Edits to a minibinder against an archease domain-containing protein

The target is an archease domain-containing protein: MTDQGFEILEHTADLRIKAWGKTKEELFKNALRGMAYVQKEEARIKKQESRITKKVQVKSTDMTALLIDFLSEVLTQSQINRVVFFDANFKAFSDTPSADSGQVELEAEIEGIKVDEFDEDIKAVTYHEAEVKQNPEGVYETKIVFDI

The starting binder, and first parent, is: MSREEIEEKALSAIEAVAELLASFSYLKEDFVEAAEVLDPEDLRRLFRFLRRRFQFRLEYIEEGADSGEASEEDREMVERMRRVLEKFDEFLQ

Here is the predicted structure of the unmutated complex.
């Protein structure tokens, strides 16, 4: 088993993870995998069942907000459809704000498996402590705090 | 308040959310379909979830606006989100 790109951080009042990736897209994919692990640890193991695919589009003011808004969009899809989404394929990923709108955006196909219940009921993905930045090795990373 | 007034507020809130979602996501159709079949308690749960999500996003955008870097698009989004939150409050009470 190689580097999975996330880890669950110890906390007392809320749940948080750290996520990382060599690219911004890898960071986003690994953050999604971390959220899915929190929602239902076993969903990834049983991924050979029938898969559900959805399209998502997200626009935000900066890269940190884009990540949180992406995870929030996925979580909303999860709540509507009762699916744990554990993977994403990015069709478009803008990491530079456009001159016209000042926004960054992404478009992805997300993939998951239907569940009867979640292990953890994540109520929201918060902006708290989130800051997408590169470490000295050039790896993108951030903390993500979930409202439980 | 009459039953018909409560149903009108729910429909108004559903429409407001659907319009907001259509401006930045593909969730509109899935949301509307869910809203049509969910029983009242599940629909309220979904609205509470969305209210919390949009409140966090509104606060984040407002913090950026207070720093003096808000775009015209950000200001429009704040106003639209405030209207959606008002519809949630009218329905959820």
């Amino acid at each position: 088993m190689t580097d999975q790109g996330f880890e669950i951080l110890e906390h007392t009042a809320d749940l948080r993870i750290k996520a990382w990736g060599k690219t911004k897209e890898e960071l986003f994919k690994n953050a999604l995998r971390g959220m899915a692990y929190v929602q239902k640890e076993e969903a990834r193991i049983k991924k050979q069942e029938s898969r559900i695919t959805k399209k998502v589009q997200v626009k935000s003011t900066d890269m940190t907000a884009l990540l949180i808004d992406f995870l929030s969009e996925v979580l909303t899809q999860s709540q509507i459809n009762r699916v744990v989404f554990f993977d994403a394929n990015f069709k478009a990923f803008s990491d530079t704000p456009s001159a016209d709108s000042g926004q960054v955006e992404l478009e992805a196909e997300i993939e998951g498996i239907k569940v009867d219940e979640f292990d953890e009921d994540i109520k929201a993905v918060t902006y708290h402590e989130a800051e997408v930045k590169q470490n000295p090795e050039g790896v993108y990373e951030t903390k993500i705090v979930f409202d439980i | 308040m009459s039953r018909e007034e409560i149903e009108e507020k729910a429909l108004s809130a559903i429409e407001a959310v659907a319009e907001l979602l259509a401006s930045f996501s593909y969730l509109k159709e899935d949301f509307v379909e869910a809203a049509e079949v969910l029983d009242p308690e599940d629909l309220r749960r979904l609205f509470r979830f969305l209210r919390r999500r949009f409140q966090f996003r509104l606060e984040y955008i407002e913090e950026g606006a207070d720093s003096g870097e808000a775009s015209e698009e950000d200001r429009e989004m704040v106003e639209r989100m405030r209207r959606v939150l008002e519809k949630f409050d009218e329905f959820l009470q």

All structures and outcomes here come from computational prediction, not from measurement.

The first variant is L50A/R57F/E73V. Binder R57 forms a salt bridge with target D69 and lies against Y127, while the binder's L50 and E73 only graze target T76 and S101, respectively. Note that these edits weaken predicted affinity. F57 still meets Y127, but A50 and V73 make no lasting contact and the binder shifts. Losing the charge pair may contribute.

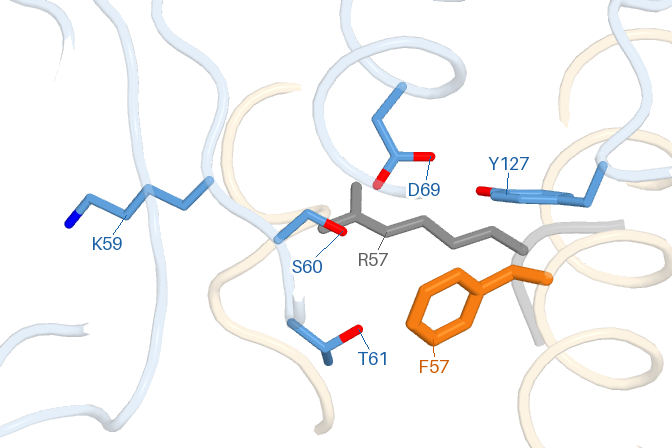
Binder edit R57F, with the old side chain in gray, the new in orange, and target residues including D69 and Y127 in blue. The close-ups each come from a single predicted structure, whose polar contacts are dashed; only those that persist from model to model count as bonds in the text.

Y26V/L50A/R57H changes binder L50 and R57 again, along with Y26, a loop residue resting on target K55, V56 and Q57. For this variant, predicted binding is much lower. V26 touches target Q57 and E73, and H57 hydrogen-bonds to Y127 without pairing with D69. Reduced strand coverage or either helix edit could be responsible.

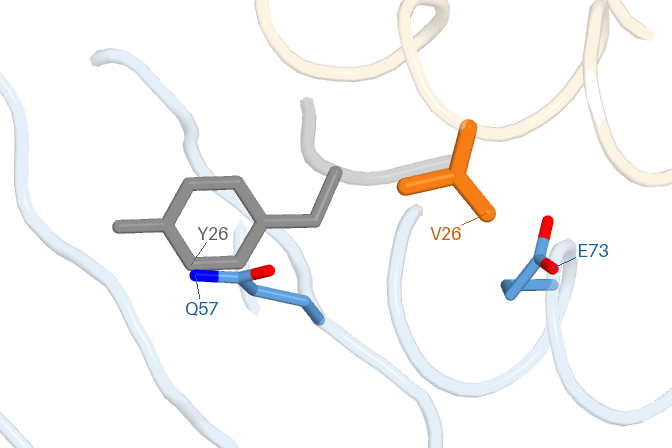
Binder edit Y26V near target Q57 and E73, with the old binder laid onto the new pose.

In F24L/D30T/S71Y, binder F24 starts out brushing target Q57, V58 and E73, D30 pairs with target K54, and S71 has no stable contact. The takeaway is that predicted binding holds about steady, so the parent stays. T30 hydrogen-bonds to target Q77 and touches I80, which may offset the lost salt bridge.

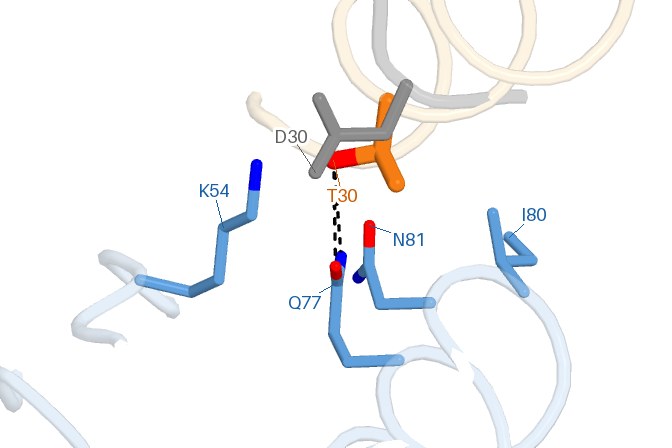
Binder edit D30T with target K54, Q77 and I80.

L27R/R57I/Y60I replaces binder R57, the partner of target D69, along with L27, which lies on target E73, T76 and Q77, and Y60, which hydrogen-bonds to target D62 and touches A65 and Y127. The predicted effect on binding is strongly negative. No reliable pose emerges, perhaps because too many contacts are disturbed at once.

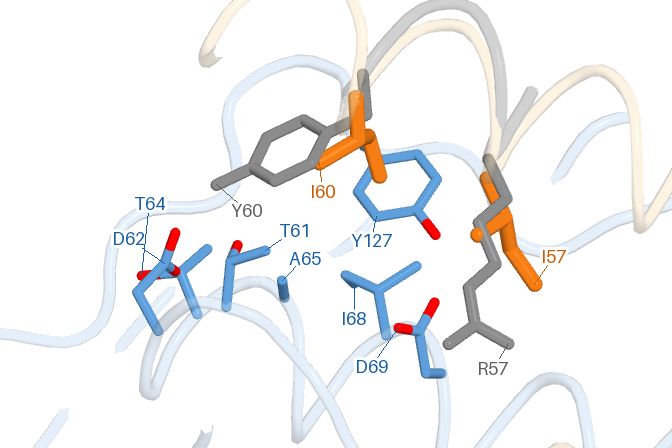
Binder edits Y60I and R57I, laid onto the parent's pose, near target D62, A65, D69 and Y127.

L27M/D30N/L50F alters the binder's loop leucine on the target helix, its aspartate paired with target K54, and its leucine skimming T76. Given these edits, modelled binding drops. N30 hydrogen-bonds to target E73 and Q77, and F50 rests on T76, but M27 disengages. Binder R57 also loses target D69, and F49 loses Q79, so the new contacts may come at the expense of existing ones.

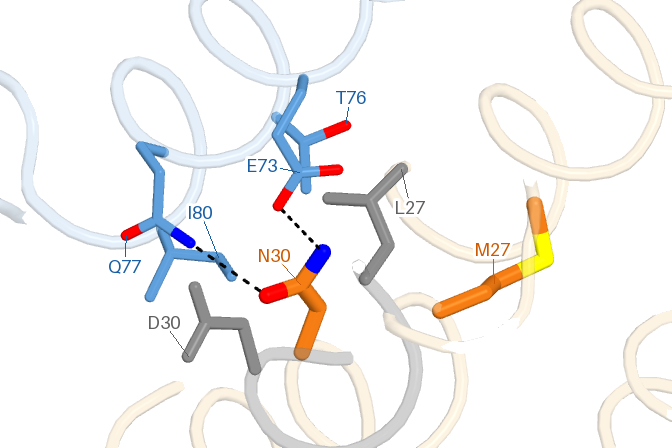
Binder edits D30N and L27M near target E73, T76 and Q77, with the old binder laid onto the new pose.

S23H/L27T/F49L changes binder L27 again, plus S23, which grazes target K59, and F49, which sits against target L75, T76, Q79 and K123. With these edits, the binder's predicted hold loosens. H23 and T27 have no stable partners, and L49 keeps the helix contacts but misses K123. Leucine may be too short to span this patch.

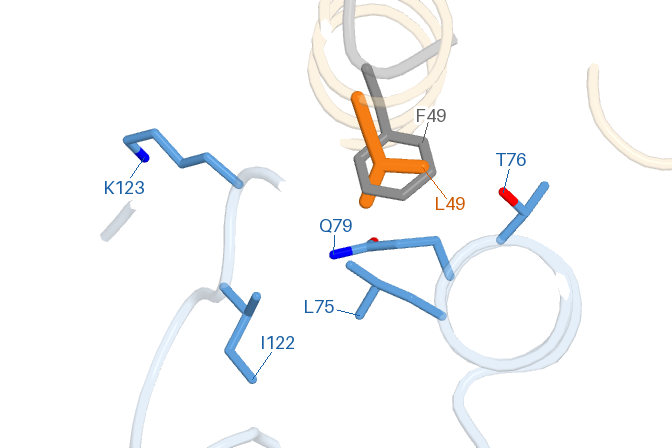
Binder edit F49L among target L75, T76, Q79 and K123.

L50D/R53H/F56Q lies wholly in binder helix 3. L50 skims target T76; R53 touches target S72, pairs with E73 and hydrogen-bonds to T76; and F56 covers target A124, T126 and Y127. Note that predicted affinity weakens greatly. The pose is too uncertain to read contacts from, though removing arginine while adding an acid near target E73 is plausibly unfavorable.

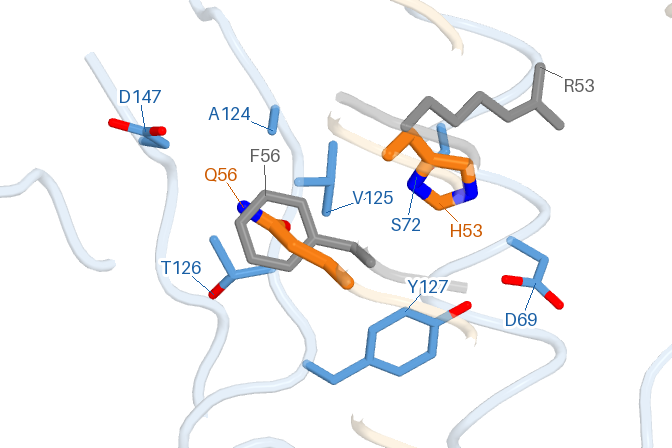
Binder edits R53H and F56Q with target S72, A124, T126 and Y127.

F24L/L27H/F49Q revisits the binder's lightly engaged F24, its L27 on the target helix and its F49 between target L75 and K123. For this variant, expected binding is lower. L24 and H27 make only glancing contacts, while Q49 hydrogen-bonds to target T76 and loses K123. A polar bond may be a poor substitute for the ring's broad packing.

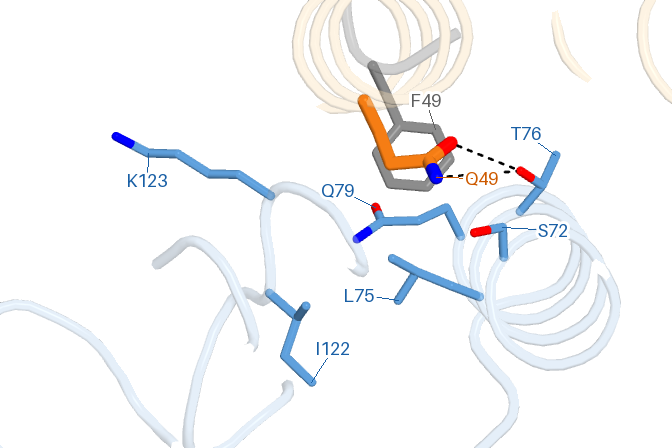
Binder edit F49Q among target L75, T76, Q79 and K123.

K9E/Q55E/F56V changes two binder residues without stable target contacts, K9 and Q55, and shrinks F56, which covers target A124, T126 and Y127. The takeaway is that predicted binding improves, and this variant becomes the parent. V56 touches only Y127, and neither glutamate engages the target. Binder L46 gains target Q79, R52 leaves A124 and the like-charged K123, and Y60 loses its bond to D62. A compact residue at 56 may let the helix settle better, although the added negative charge could also matter.

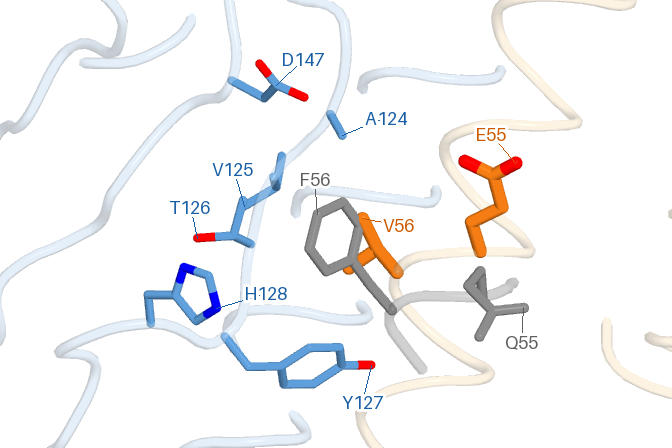
Binder edits F56V and Q55E with target A124, T126 and Y127.

R45K/R52T/R53E replaces three arginines of the new parent. R45 hydrogen-bonds to target Q79 near R82, R52 pairs with target D147, and R53 engages target S72, E73 and T76. The effect on computed binding is sharply negative. K45 loses contact, while T52 and E53 rest on target K123 and A124, respectively. The likely cost is the loss of the salt bridges to D147 and E73.

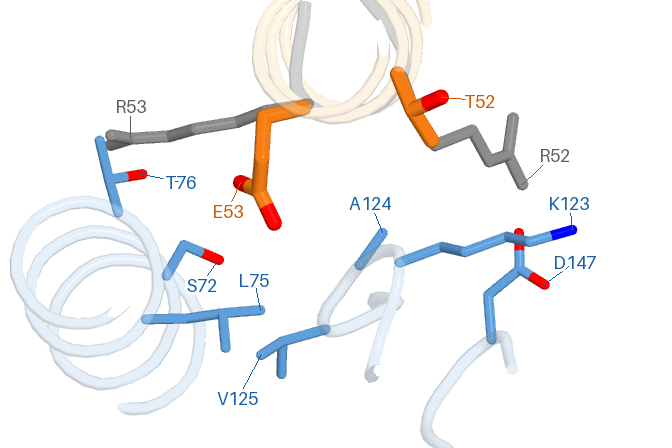
Binder edits R53E and R52T with target S72, T76, K123, A124 and D147.

L27D/D30I/R53N changes binder L27 and R53, both on target E73 and T76, and D30, which now contacts target K54, Q77 and I80. Predicted binding, given these edits, drops steeply. D27 disengages, I30 keeps only I80, and N53 turns to target A124 and the backbone of K123. Short, neutral asparagine cannot replace arginine's salt bridge, which probably explains part of the drop.

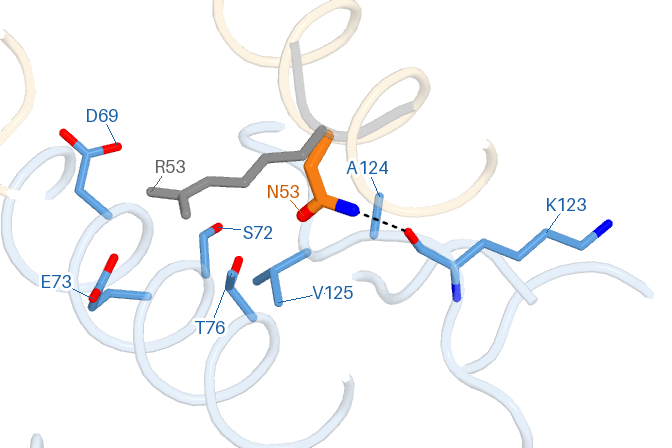
Binder edit R53N with target E73, T76, K123 and A124.

Y26W/F49Y/V56I enlarges three binder residues: Y26 on target Q57, F49 on the patch around target L75, and V56 on target Y127. With these edits, the modelled hold loosens. Yet W26 spreads along the target strand, Y49 adds hydrogen bonds to target T76, and I56 reaches T126. These gains do not explain the result.

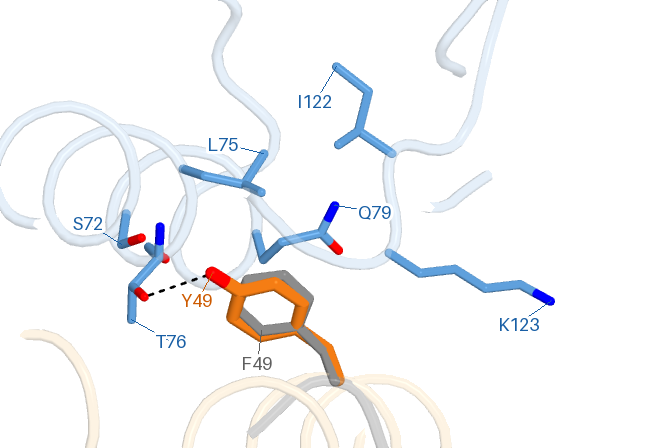
Binder edit F49Y among target L75, T76, Q79 and K123.

L27A/D30S/Y60I trims binder L27 on the target helix, D30 beside target K54, Q77 and I80, and Y60 on target A65 and Y127. Note that expected affinity weakens markedly. A27 only skims the helix, S30 keeps its neighbors with a hydrogen bond in place of the salt bridge, and I60 loses A65. Thinner packing at both ends of the interface is a possible cause.

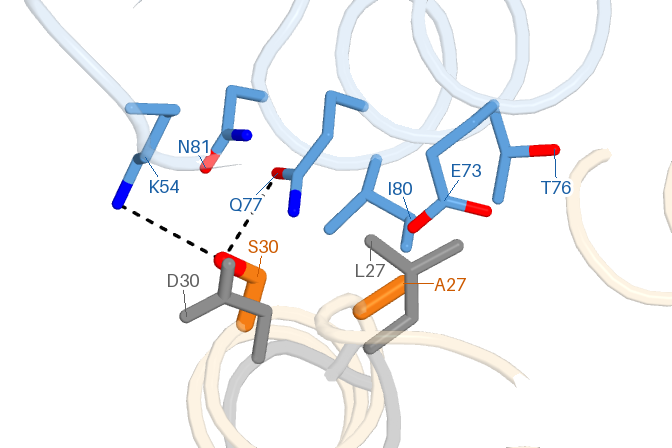
Binder edits D30S and L27A with target K54, E73, Q77 and I80.

S25N/Y26M/L27K rewrites the binder loop, where S25 grazes target E73, Y26 rests on Q57, and L27 lies on E73, T76 and Q77. For this variant, predicted binding is higher, and it becomes the parent. N25 lies against target V58 and hydrogen-bonds to the backbone of K59, while M26 and K27 make only faint contact. Binder F31 settles on target T76 and I80. The backbone bond and this packing may outweigh both the lost loop contacts and the approach of binder D30 to the like-charged target E73.

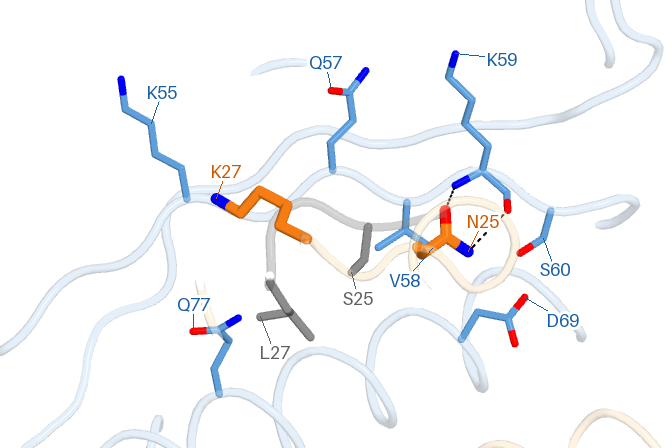
Binder edits S25N and L27K with target K55, V58, K59 and Q77.

D30W/F49Q/R52W replaces binder D30, now hydrogen-bonded to target Q77, F49 on the patch around target L75, and R52, the partner of target D147. The takeaway is that predicted binding deteriorates badly. W30 rests on target E73 and W52 on K123, while Q49 again bonds to T76 and misses K123. New salt bridges elsewhere apparently cannot make up for losing the D147 pair and the packing of binder F49 and F31 on T76.

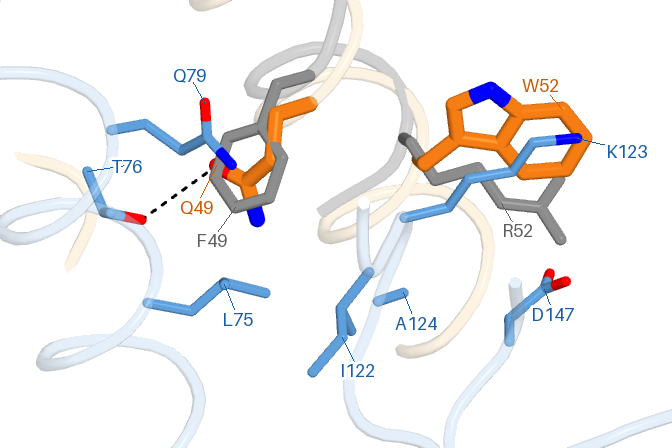
Binder edits F49Q and R52W with target L75, T76, K123 and D147.

F31Q/R52K/R57Q changes binder F31 on target T76 and I80, R52 paired with target D147, and R57, which now both packs against and hydrogen-bonds to target Y127. The predicted effect on binding is strongly negative. K52 preserves the salt bridge, but Q31 loses contact and Q57 only brushes D69 and Y127. That points to positions 31 and 57 as the likelier causes.

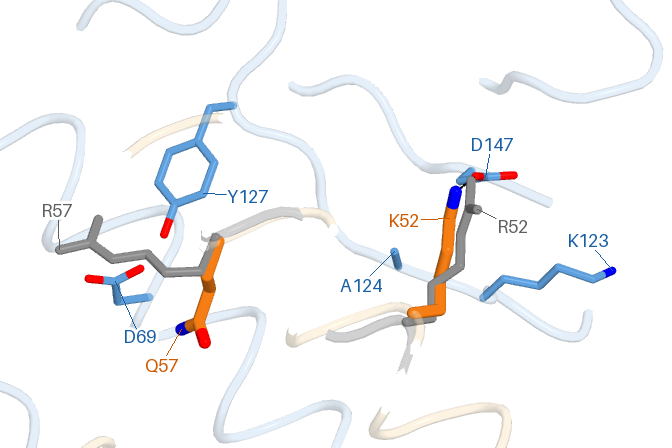
Binder edits R52K and R57Q with target D69, K123, Y127 and D147.

The best design carries K9E/Q55E/F56V and S25N/Y26M/L27K, and is predicted to bind far better than the start, with a confidently modelled interface: MSREEIEEEALSAIEAVAELLASFNMKKEDFVEAAEVLDPEDLRRLFRFLRRRFEVRLEYIEEGADSGEASEEDREMVERMRRVLEKFDEFLQ

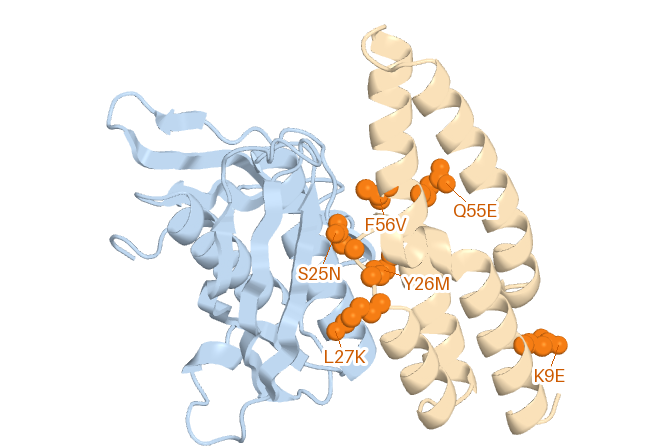
The final complex, with the target in pale blue, the binder in pale orange and side chains that differ from the start as orange spheres.

The predictions favor an interface carried by binder helix 3, though every edit comes in a group, so single-position preferences remain inferences. That helix offers phenylalanine at 49 to span target L75, T76, Q79 and K123, leucine at 46 for Q79 and I80, a positive charge at 52 for D147, and arginine at 53 for E73 and T76. Around target Y127, the favored binder residues are a compact valine at 56, arginine at 57 and tyrosine at 60.

Outside that helix, the predictions favor asparagine at binder position 25 to meet the backbone of target K59, a small polar residue at 30 for Q77, and phenylalanine at 31 over T76 and I80. They argue against removing the binder's positive charges at 52, 53 and 57, swapping its rings at 31, 49 and 60 for smaller or more polar side chains, and adding bulk merely to gain contacts.